Building an antibody against a UPF0033 domain, one round at a time

Our target today is the UPF0033 domain-containing protein from Mesotoga, and we begin with two sequences, each chain numbered straight through from its first residue.

Target: MKPDQLLDMRGESCPIPDIQARKTLENISPGEVLLVIVDYPLSGERIPVSIHKEGHEIIKKIADKYGDIKIYIRRRQNA
Starting antibody, heavy and light variable domains: VH: DVKLVESGGGLVKLGGSLKLSCAASGFSLSTFNMSWVRQTPEKRLELVAVIIGTVGNTYYPDTVKGRFTISRDNAQNTLYLQMSSLKSEDTALYYCARKGLDTGSALQYWGQGTTLTVSS VL: DVVMTQTPLSLPVSLGDQASISCRSSQSLVHSNGYSHLHWYLQKPGQSPKLLIYKVSYRASGVPDRFSGSGSGTDFTLKISRVEAEDLGVYFCSQGSSTSYTFGGGTKLEIK

Co-folded model of the target and the binder:
């Protein structure tokens, strides 16, 4: 799946990846797909929860054997 | 193939300004985190700027914050480093660098570097 | 800031020797995920740095298996099992995140 936007936060710990993912989503167009890449397990757990609470769609979350977690998010429509 | 080519280095007087360029090929510059790393005459490596995400949030160490600005032109696929209020300790070989896809935070791709010399 | 200290600063060897380079961080690099963002680069004379080892022990593409990395916490080691002429140059360790990197001072591997 080809994302429209990319945010690579590998090496960062909470709460930085969550904060940056939410800020990025607010600055992209409704319906666009953001790929967030993290390698901190707590970020992989927290980001989907906080993104869902803001109304965005988690398309998929993929973890690889090297600890990288790729989260594909569709920006919500405006209210 | 990924290729990074820096340019724009030169001799500048104390307090002067200079803008470095990094031409990228083999990937879209707007979709990757990009860094400027400098190597001092003592051969020490120091990060001086990062631009992340497609929105382009920026980060700087305290040693250059307020004096250096990283930016990019997505249409020309070119990264920039605008430097001002230059000091003698800014004399260095400046590299642009990019992370690998599967190498964590490691900088997998580096250009050849361009030299800034700050003279009194 | 996380300070990275490398030893030795210079490592004279004969070809075929085993070489060992140490890197120590001022803070633990272990996150709750068990991975450390500790990387090694080789800079050959007249060249830019080249990624050698990432995340402590993973070899970058094209890096021979005579190179190995190990360590945890604050203490990390790069080993070369049999030094070849193409291995000569300056080795740097680094730690970092998406927004910050710091590098060791370098270790020059040279023929004695």
């Amino acid at each position: 799946m080809k994302p429209d936007q990319l945010l690579d936060m590998r090496g960062e710990s909470c709460p930085i990846p969550d904060i940056q993912a939410r800020k990025t989503l607010e600055n992209i167009s409704p319906g666009e797909v953001l790929l967030v890449i993290v390698d901190y397990p707590l970020s992989g757990e927290r980001i989907p929860v906080s993104i869902h609470k803001e109304g965005h769609e988690i398309i998929k979350k993929i973890a690889d054997k090297y600890g990288d977690i790729k989260i594909y998010i569709r920006r919500r429509q405006n209210a | 193939d990924v290729k990074l080519v820096e340019s724009g280095g030169g001799l500048v007087k104390l307090g002067g300004s200079l803008k470095l360029s990094c031409a990228a090929s083999g990937f879209s510059l707007s979709t990757f985190n990009m860094s400027w790393v400098r190597q001092t005459p003592e051969k020490r490596l120091e990060l001086v700027a990062v631009i992340i995400g497609t929105v382009g949030n920026t980060y700087y160490p305290d040693t250059v914050k307020g004096r250096f600005t990283i930016s990019r032109d997505n249409a020309q696929n070119t990264l920039y480093l605008q430097m001002s209020s230059l000091k003698s300790e800014d004399t260095a070989l400046y590299y642009c660098a990019r992370k690998g896809l599967d190498t964590g935070s490691a900088l997998q791709y580096w250009g050849q570097g361009t030299t800034l010399t700050v003279s009194s | 800031d996380v300070v990275m200290t490398q030893t030795p600063l210079s490592l004279p060897v004969s070809l075929g020797d085993q070489a060992s380079i140490s890197c120590r961080s001022s803070q633990s690099l272990v996150h709750s995920n068990g991975y450390s963002h500790l990387h090694w680069y080789l800079q050959k004379p007249g060249q830019s740095p080249k990624l050698l080892i990432y995340k402590v022990s993973y070899r970058a593409s094209g890096v021979p298996d005579r190179f190995s990395g190990s360590g945890s916490g604050t203490d990390f080691t790069l080993k070369i099992s049999r030094v070849e002429a193409e291995d000569l140059g300056v080795y740097f360790c680094s730690q970092g995140s998406s927004t910050s990197y710091t590098f060791g001072g370098g270790t020059k591997l040279e023929i004695k």

Every structure and every outcome I describe is computed, not measured: binding is judged from modelled complexes, and nobody yet knows whether any of these antibodies really binds.

The first round takes the starting antibody as the parent and makes one change, K99R, in the third heavy-chain loop. What Lys99 touches we can't say, because the starting complex has no reliable predicted pose. The new version scores above the parent, so it becomes the parent. Heavy Arg99 now forms a salt bridge with the target's Asp8 and a hydrogen bond to the backbone of Arg10. Arginine keeps the positive charge of lysine and offers more hydrogen-bonding groups, which probably suits this acidic spot, even with the like charge of Arg10 close by.

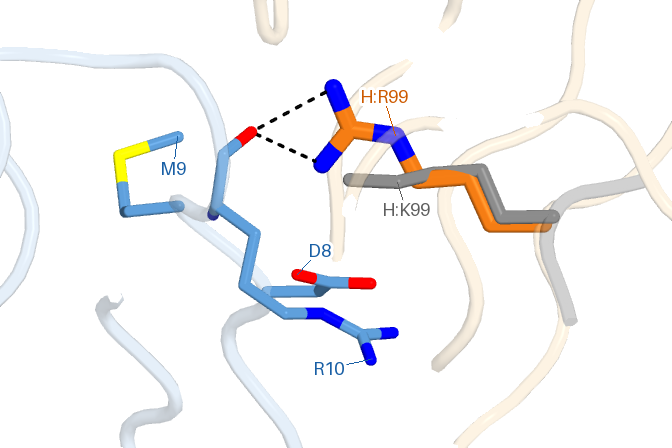
Close-up of heavy K99R with target residues Asp8, Met9 and Arg10; the old side chain is gray, the new one orange and the target's residues blue. The close-ups each come from a single predicted structure, whose polar contacts are dashed; the description keeps to bonds found in a majority of the models.

Next we move to the third light-chain loop, with the change S98R. In the parent, light Ser98 lies against the target's Glu12 and hydrogen-bonds to it through both backbone and side chain. Computed binding goes down, and the parent stays. The model no longer settles on a dependable pose, so there are no new contacts to read. Arginine's charge might have been expected to suit Glu12, and the contacts can't tell us why it doesn't help.

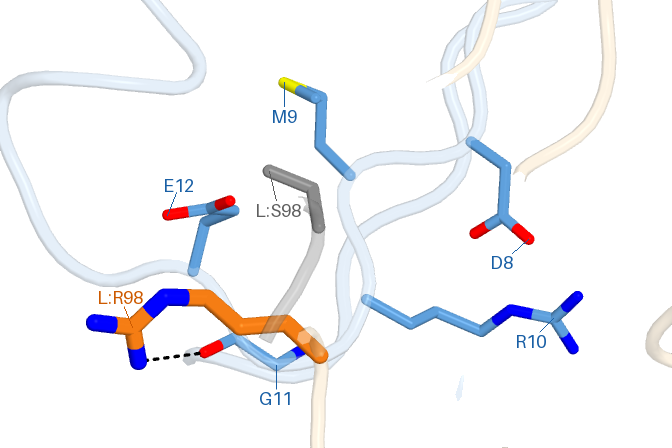
Close-up of light S98R with target residues Asp8, Met9, Arg10, Gly11 and Glu12.

The following round makes the change N33A in the first heavy-chain loop. Heavy Asn33 uses its side chain to hydrogen-bond to the backbone of Asp8. Scores are level with the parent, which we keep. Alanine can't make that bond, and only a faint contact with Asp8 remains. The likely inference is that this single hydrogen bond adds little to predicted binding here.

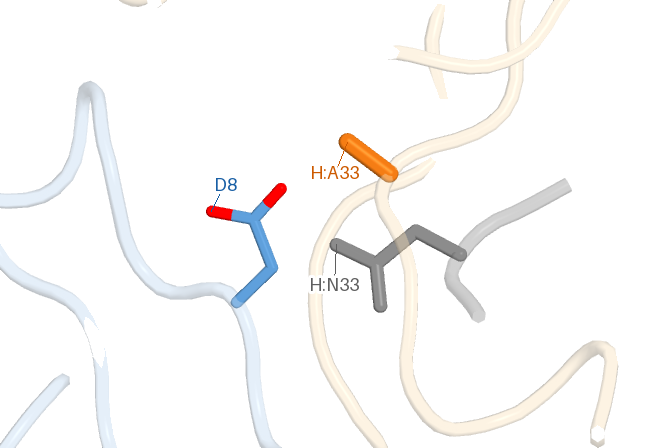
Close-up of heavy N33A with target residue Asp8.

Now the second heavy-chain loop, and G53H. Heavy Gly53 has only a slight contact with the target's Leu6. This change is predicted to impair binding, so the parent carries on. Again the model gives no trustworthy pose. Histidine is much larger than glycine, and bulk may be the problem, but no contacts are available to confirm it.

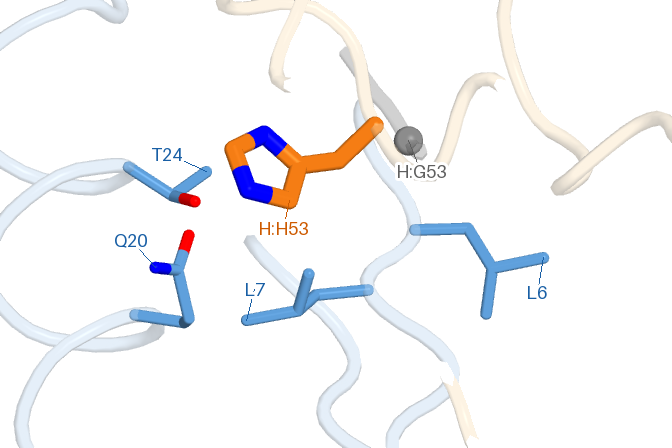
Close-up of heavy G53H, laid onto the earlier design's pose, with target residues Leu6, Leu7, Gln20 and Thr24.

Back in the third heavy-chain loop, the change is T103G. Heavy Thr103 just grazes Arg10. The result is no real difference, and the parent is retained. Heavy Gly103 still makes only marginal contact, now with Arg10 and Asp68, while light His31 loses its packing against Tyr40. A side chain that does so little at the interface can probably be trimmed at little predicted cost.

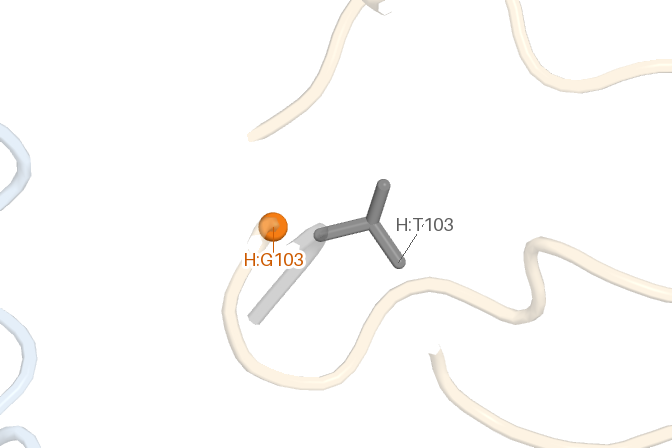
Close-up of heavy T103G, with no target residue close enough to be drawn.

Two changes come together in this round: N57T in the second heavy-chain loop and S32R in the first light-chain loop. Heavy Asn57 hydrogen-bonds to Gln20, and light Ser32 packs against Tyr40. The pair scores about the same as the parent, and neither change is kept. Heavy Thr57 has only weak contact with Gln20 and Lys23, and light Arg32 has little with Tyr40. Light Tyr35 also loses its hydrogen bond to the backbone of Lys65, while heavy Asp102 gains packing on Tyr66. Gains and losses may offset each other, but the pair can't be separated.

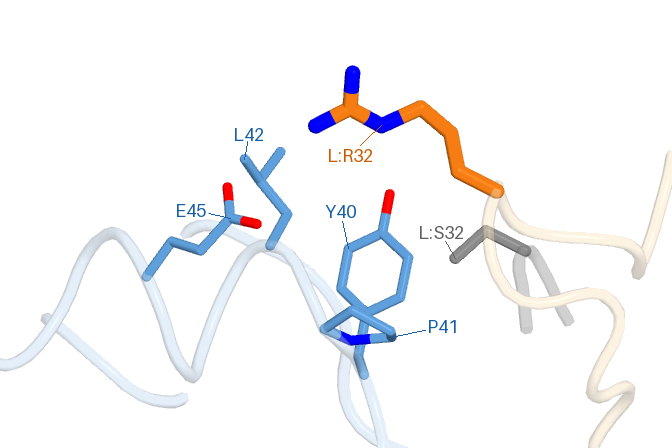
Close-up of light S32R with target residues Tyr40, Pro41, Leu42 and Glu45.

We return to light position 98, this time with S98M. As before, Ser98 packs on Glu12 and bonds to it through backbone and side chain. Predicted binding is essentially unchanged, and serine stays in the parent. Methionine packs on Met9 and Glu12 and keeps the backbone hydrogen bond, but loses the side-chain one. Greasy contact with Met9 plausibly makes up for the lost polar contact.

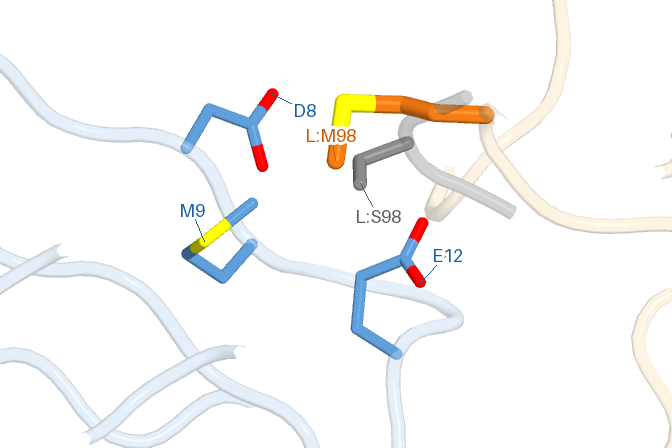
Close-up of light S98M with target residues Asp8, Met9 and Glu12.

Another third-loop change on the heavy chain follows: S105T. Heavy Ser105 makes slight contact with Arg10. Computed binding goes up, and S105T joins the parent. Heavy Thr105 now packs properly against Arg10. Elsewhere, heavy Thr54 gains a side-chain hydrogen bond to the backbone of Leu6, and light His31 gains one to Asp39. Threonine's extra methyl group likely offers more surface for Arg10 to rest on.

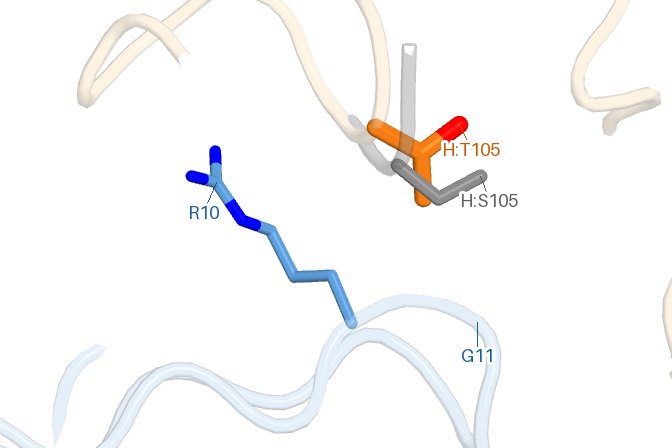
Close-up of heavy S105T with target residues Arg10 and Gly11.

This round pairs heavy L101T, in the third loop, with light Y35F, in the first. Heavy Leu101 hydrogen-bonds through its backbone to Arg10. Light Tyr35 packs on Tyr66 and Gly67, and its side chain bonds to the backbone of Lys65. The double change scores far below the parent, which is kept. Heavy Thr101 preserves its backbone bond. Light Phe35 still packs well, on Lys65, Tyr66 and Gly67, but without a hydroxyl it can't make the hydrogen bond, and light His31 loses its bond to Asp39. The missing hydroxyl may matter, though two changes made together leave the blame shared.

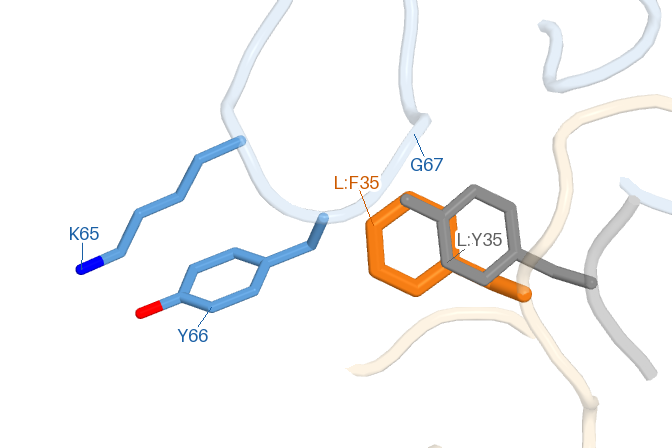
Close-up of light Y35F with target residues Lys65, Tyr66 and Gly67.

Here we pair heavy R99L with light H37N. Heavy Arg99 holds the salt bridge to Asp8 and the bond to Arg10's backbone; light His37, in the first loop, hydrogen-bonds to Asp39. Together they come out roughly even with the parent, and neither is adopted. Heavy Leu99 hardly contacts Asp8 or Arg10, since it has no charge to offer, while light Asn37 keeps the bond to Asp39. Light Lys55 gains packing on Tyr66, light Ser97 gains a hydrogen bond to Glu12, and light Ser98 shifts its packing from Glu12 to Met9. Those gains may cover the lost salt bridge.

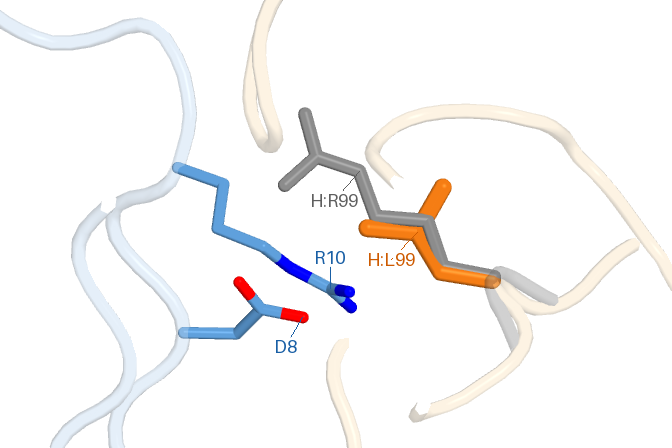
Close-up of heavy R99L with target residues Asp8 and Arg10.

Light position 32 comes up again, now as S32G. Ser32 packs on Tyr40. This change is predicted to improve binding, and it enters the parent. Glycine has only faint contact with Tyr40 and Pro41, yet neighbouring light His31 now packs on Gly11. Perhaps the smaller residue lets its neighbour settle better.

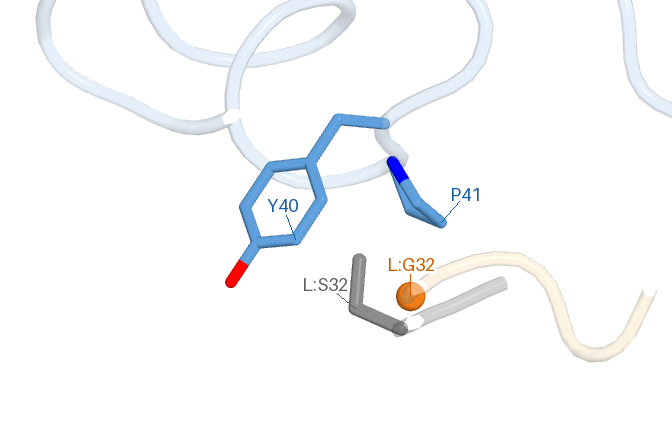
Close-up of light S32G with target residues Tyr40 and Pro41.

At heavy position 57 we now try N57Y. Asn57 hydrogen-bonds to Gln20. The new version scores below the parent and is dropped. Tyr57 keeps that bond and adds packing on Gln20, and heavy Val55 gains packing on Asn27. But heavy Thr54 loses its bond to Leu6's backbone and its packing on Thr24, and heavy Thr31 no longer packs on Leu6. The bulky ring probably gains locally at its neighbours' expense.

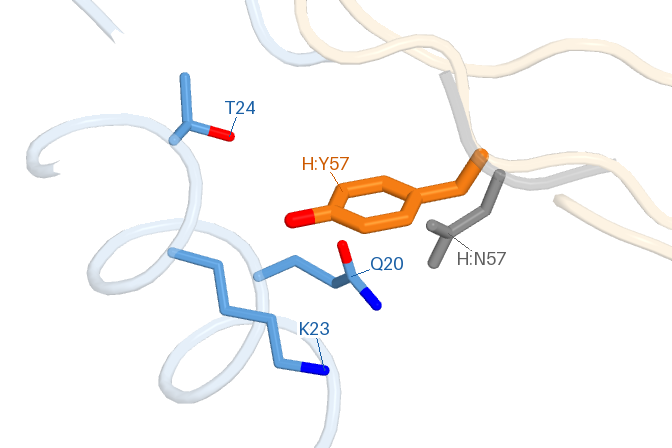
Close-up of heavy N57Y with target residues Gln20, Lys23 and Thr24.

In the first light-chain loop, the change is N33Y. Light Asn33 packs on Asp39 and Pro41 and hydrogen-bonds to the backbone of Asp39. It makes no clear difference to the score, so asparagine remains. Tyr33 packs on Pro41 alone; light His37 gains packing on Gly11, while light His31 loses its bond to Asp39's backbone. Aromatic packing on proline seems to be traded for polar contacts.

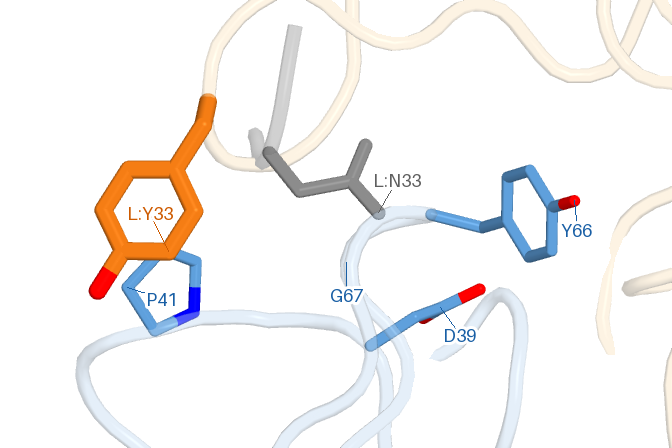
Close-up of light N33Y with target residues Asp39, Pro41, Tyr66 and Gly67.

Another pair: heavy L29V, in the first loop, and light H37N, seen earlier beside R99L. Heavy Leu29 has no steady target contact, and light His37 bonds to Asp39. The pair scores above the parent, and both changes are carried forward. Heavy Val29 still touches nothing steadily, and light Asn37 keeps its bond to Asp39, as a polar side chain can. Light Ser98 gains a backbone-to-backbone hydrogen bond with Arg10, while heavy Thr31 loses its packing on Leu6 and light His31 its bond to Asp39's backbone. We can't say which change helps.

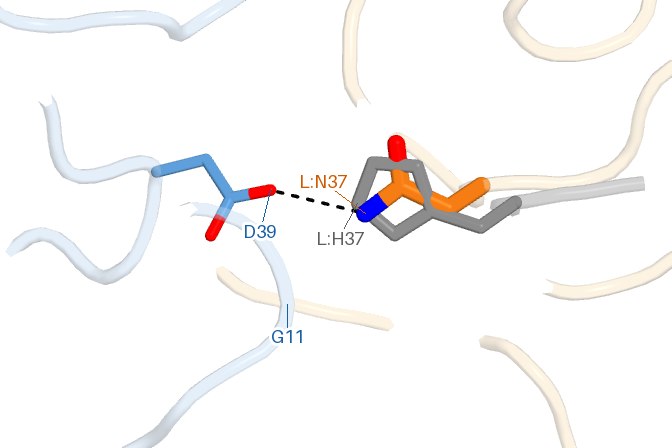
Close-up of light H37N with target residues Gly11 and Asp39.

Then comes G100W, in the third heavy-chain loop. Heavy Gly100 hydrogen-bonds to Arg10 through its backbone. Computed binding goes down sharply, and glycine stays. Trp100 keeps that bond, and heavy Thr31 and Leu101 even gain packing on Leu6, so the contacts don't explain the drop. Tryptophan's sheer size is a reasonable suspect, no more.

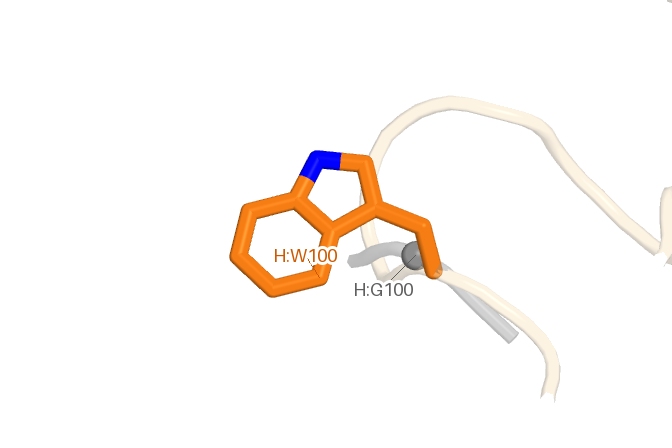
Close-up of heavy G100W, with no target residue close enough to be drawn.

That was the last round. The overall best is the parent we just kept, carrying heavy L29V, K99R and S105T and light S32G and H37N, and it scores far above the starting antibody.

Final antibody, heavy and light variable domains: VH: DVKLVESGGGLVKLGGSLKLSCAASGFSVSTFNMSWVRQTPEKRLELVAVIIGTVGNTYYPDTVKGRFTISRDNAQNTLYLQMSSLKSEDTALYYCARRGLDTGTALQYWGQGTTLTVSS VL: DVVMTQTPLSLPVSLGDQASISCRSSQSLVHGNGYSNLHWYLQKPGQSPKLLIYKVSYRASGVPDRFSGSGSGTDFTLKISRVEAEDLGVYFCSQGSSTSYTFGGGTKLEIK

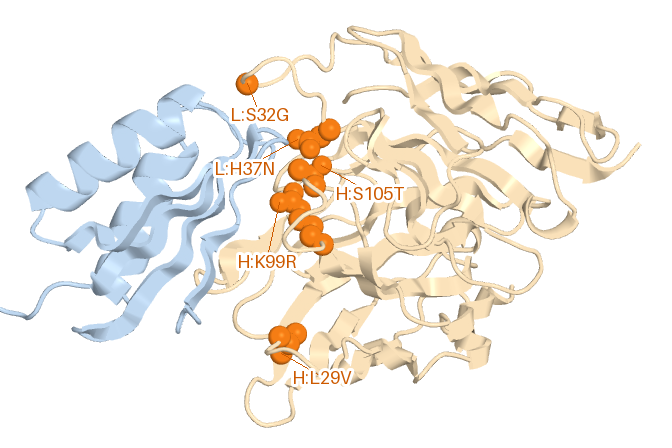
The whole final complex, with the target pale blue, the binder pale orange and the side chains that differ from the start as orange spheres.

So what does this target want, as far as the predictions go? Around Asp8 and Arg10 they favor the third heavy-chain loop: arginine at 99 to meet Asp8, glycine at 100, and threonine at 105 to pack on Arg10. Arginine beats lysine at 99, but leucine, tested alongside H37N, comes out level, so the salt bridge looks useful rather than proven essential. Heavy Asp102 also pairs with Lys70, though we never tested it.

On the light chain, keep tyrosine at 35, which packs on Tyr66 and Gly67 and bonds to Lys65's backbone; its value is likely but was tested only alongside L101T. Untested Lys55 reaches Asp68 and Tyr66. Near Asp39, a polar residue at 37 suits, with histidine and asparagine both keeping the bond. Glycine is favored at 32. At 98, serine or methionine will do, but arginine is best avoided.

Finally, be wary of bulk at heavy 53, 57 and 100. A large side chain lowers the score at all three, and at 57 and 100 it does so even though the original hydrogen bond survives. A new contact is worth having only if its neighbours keep theirs.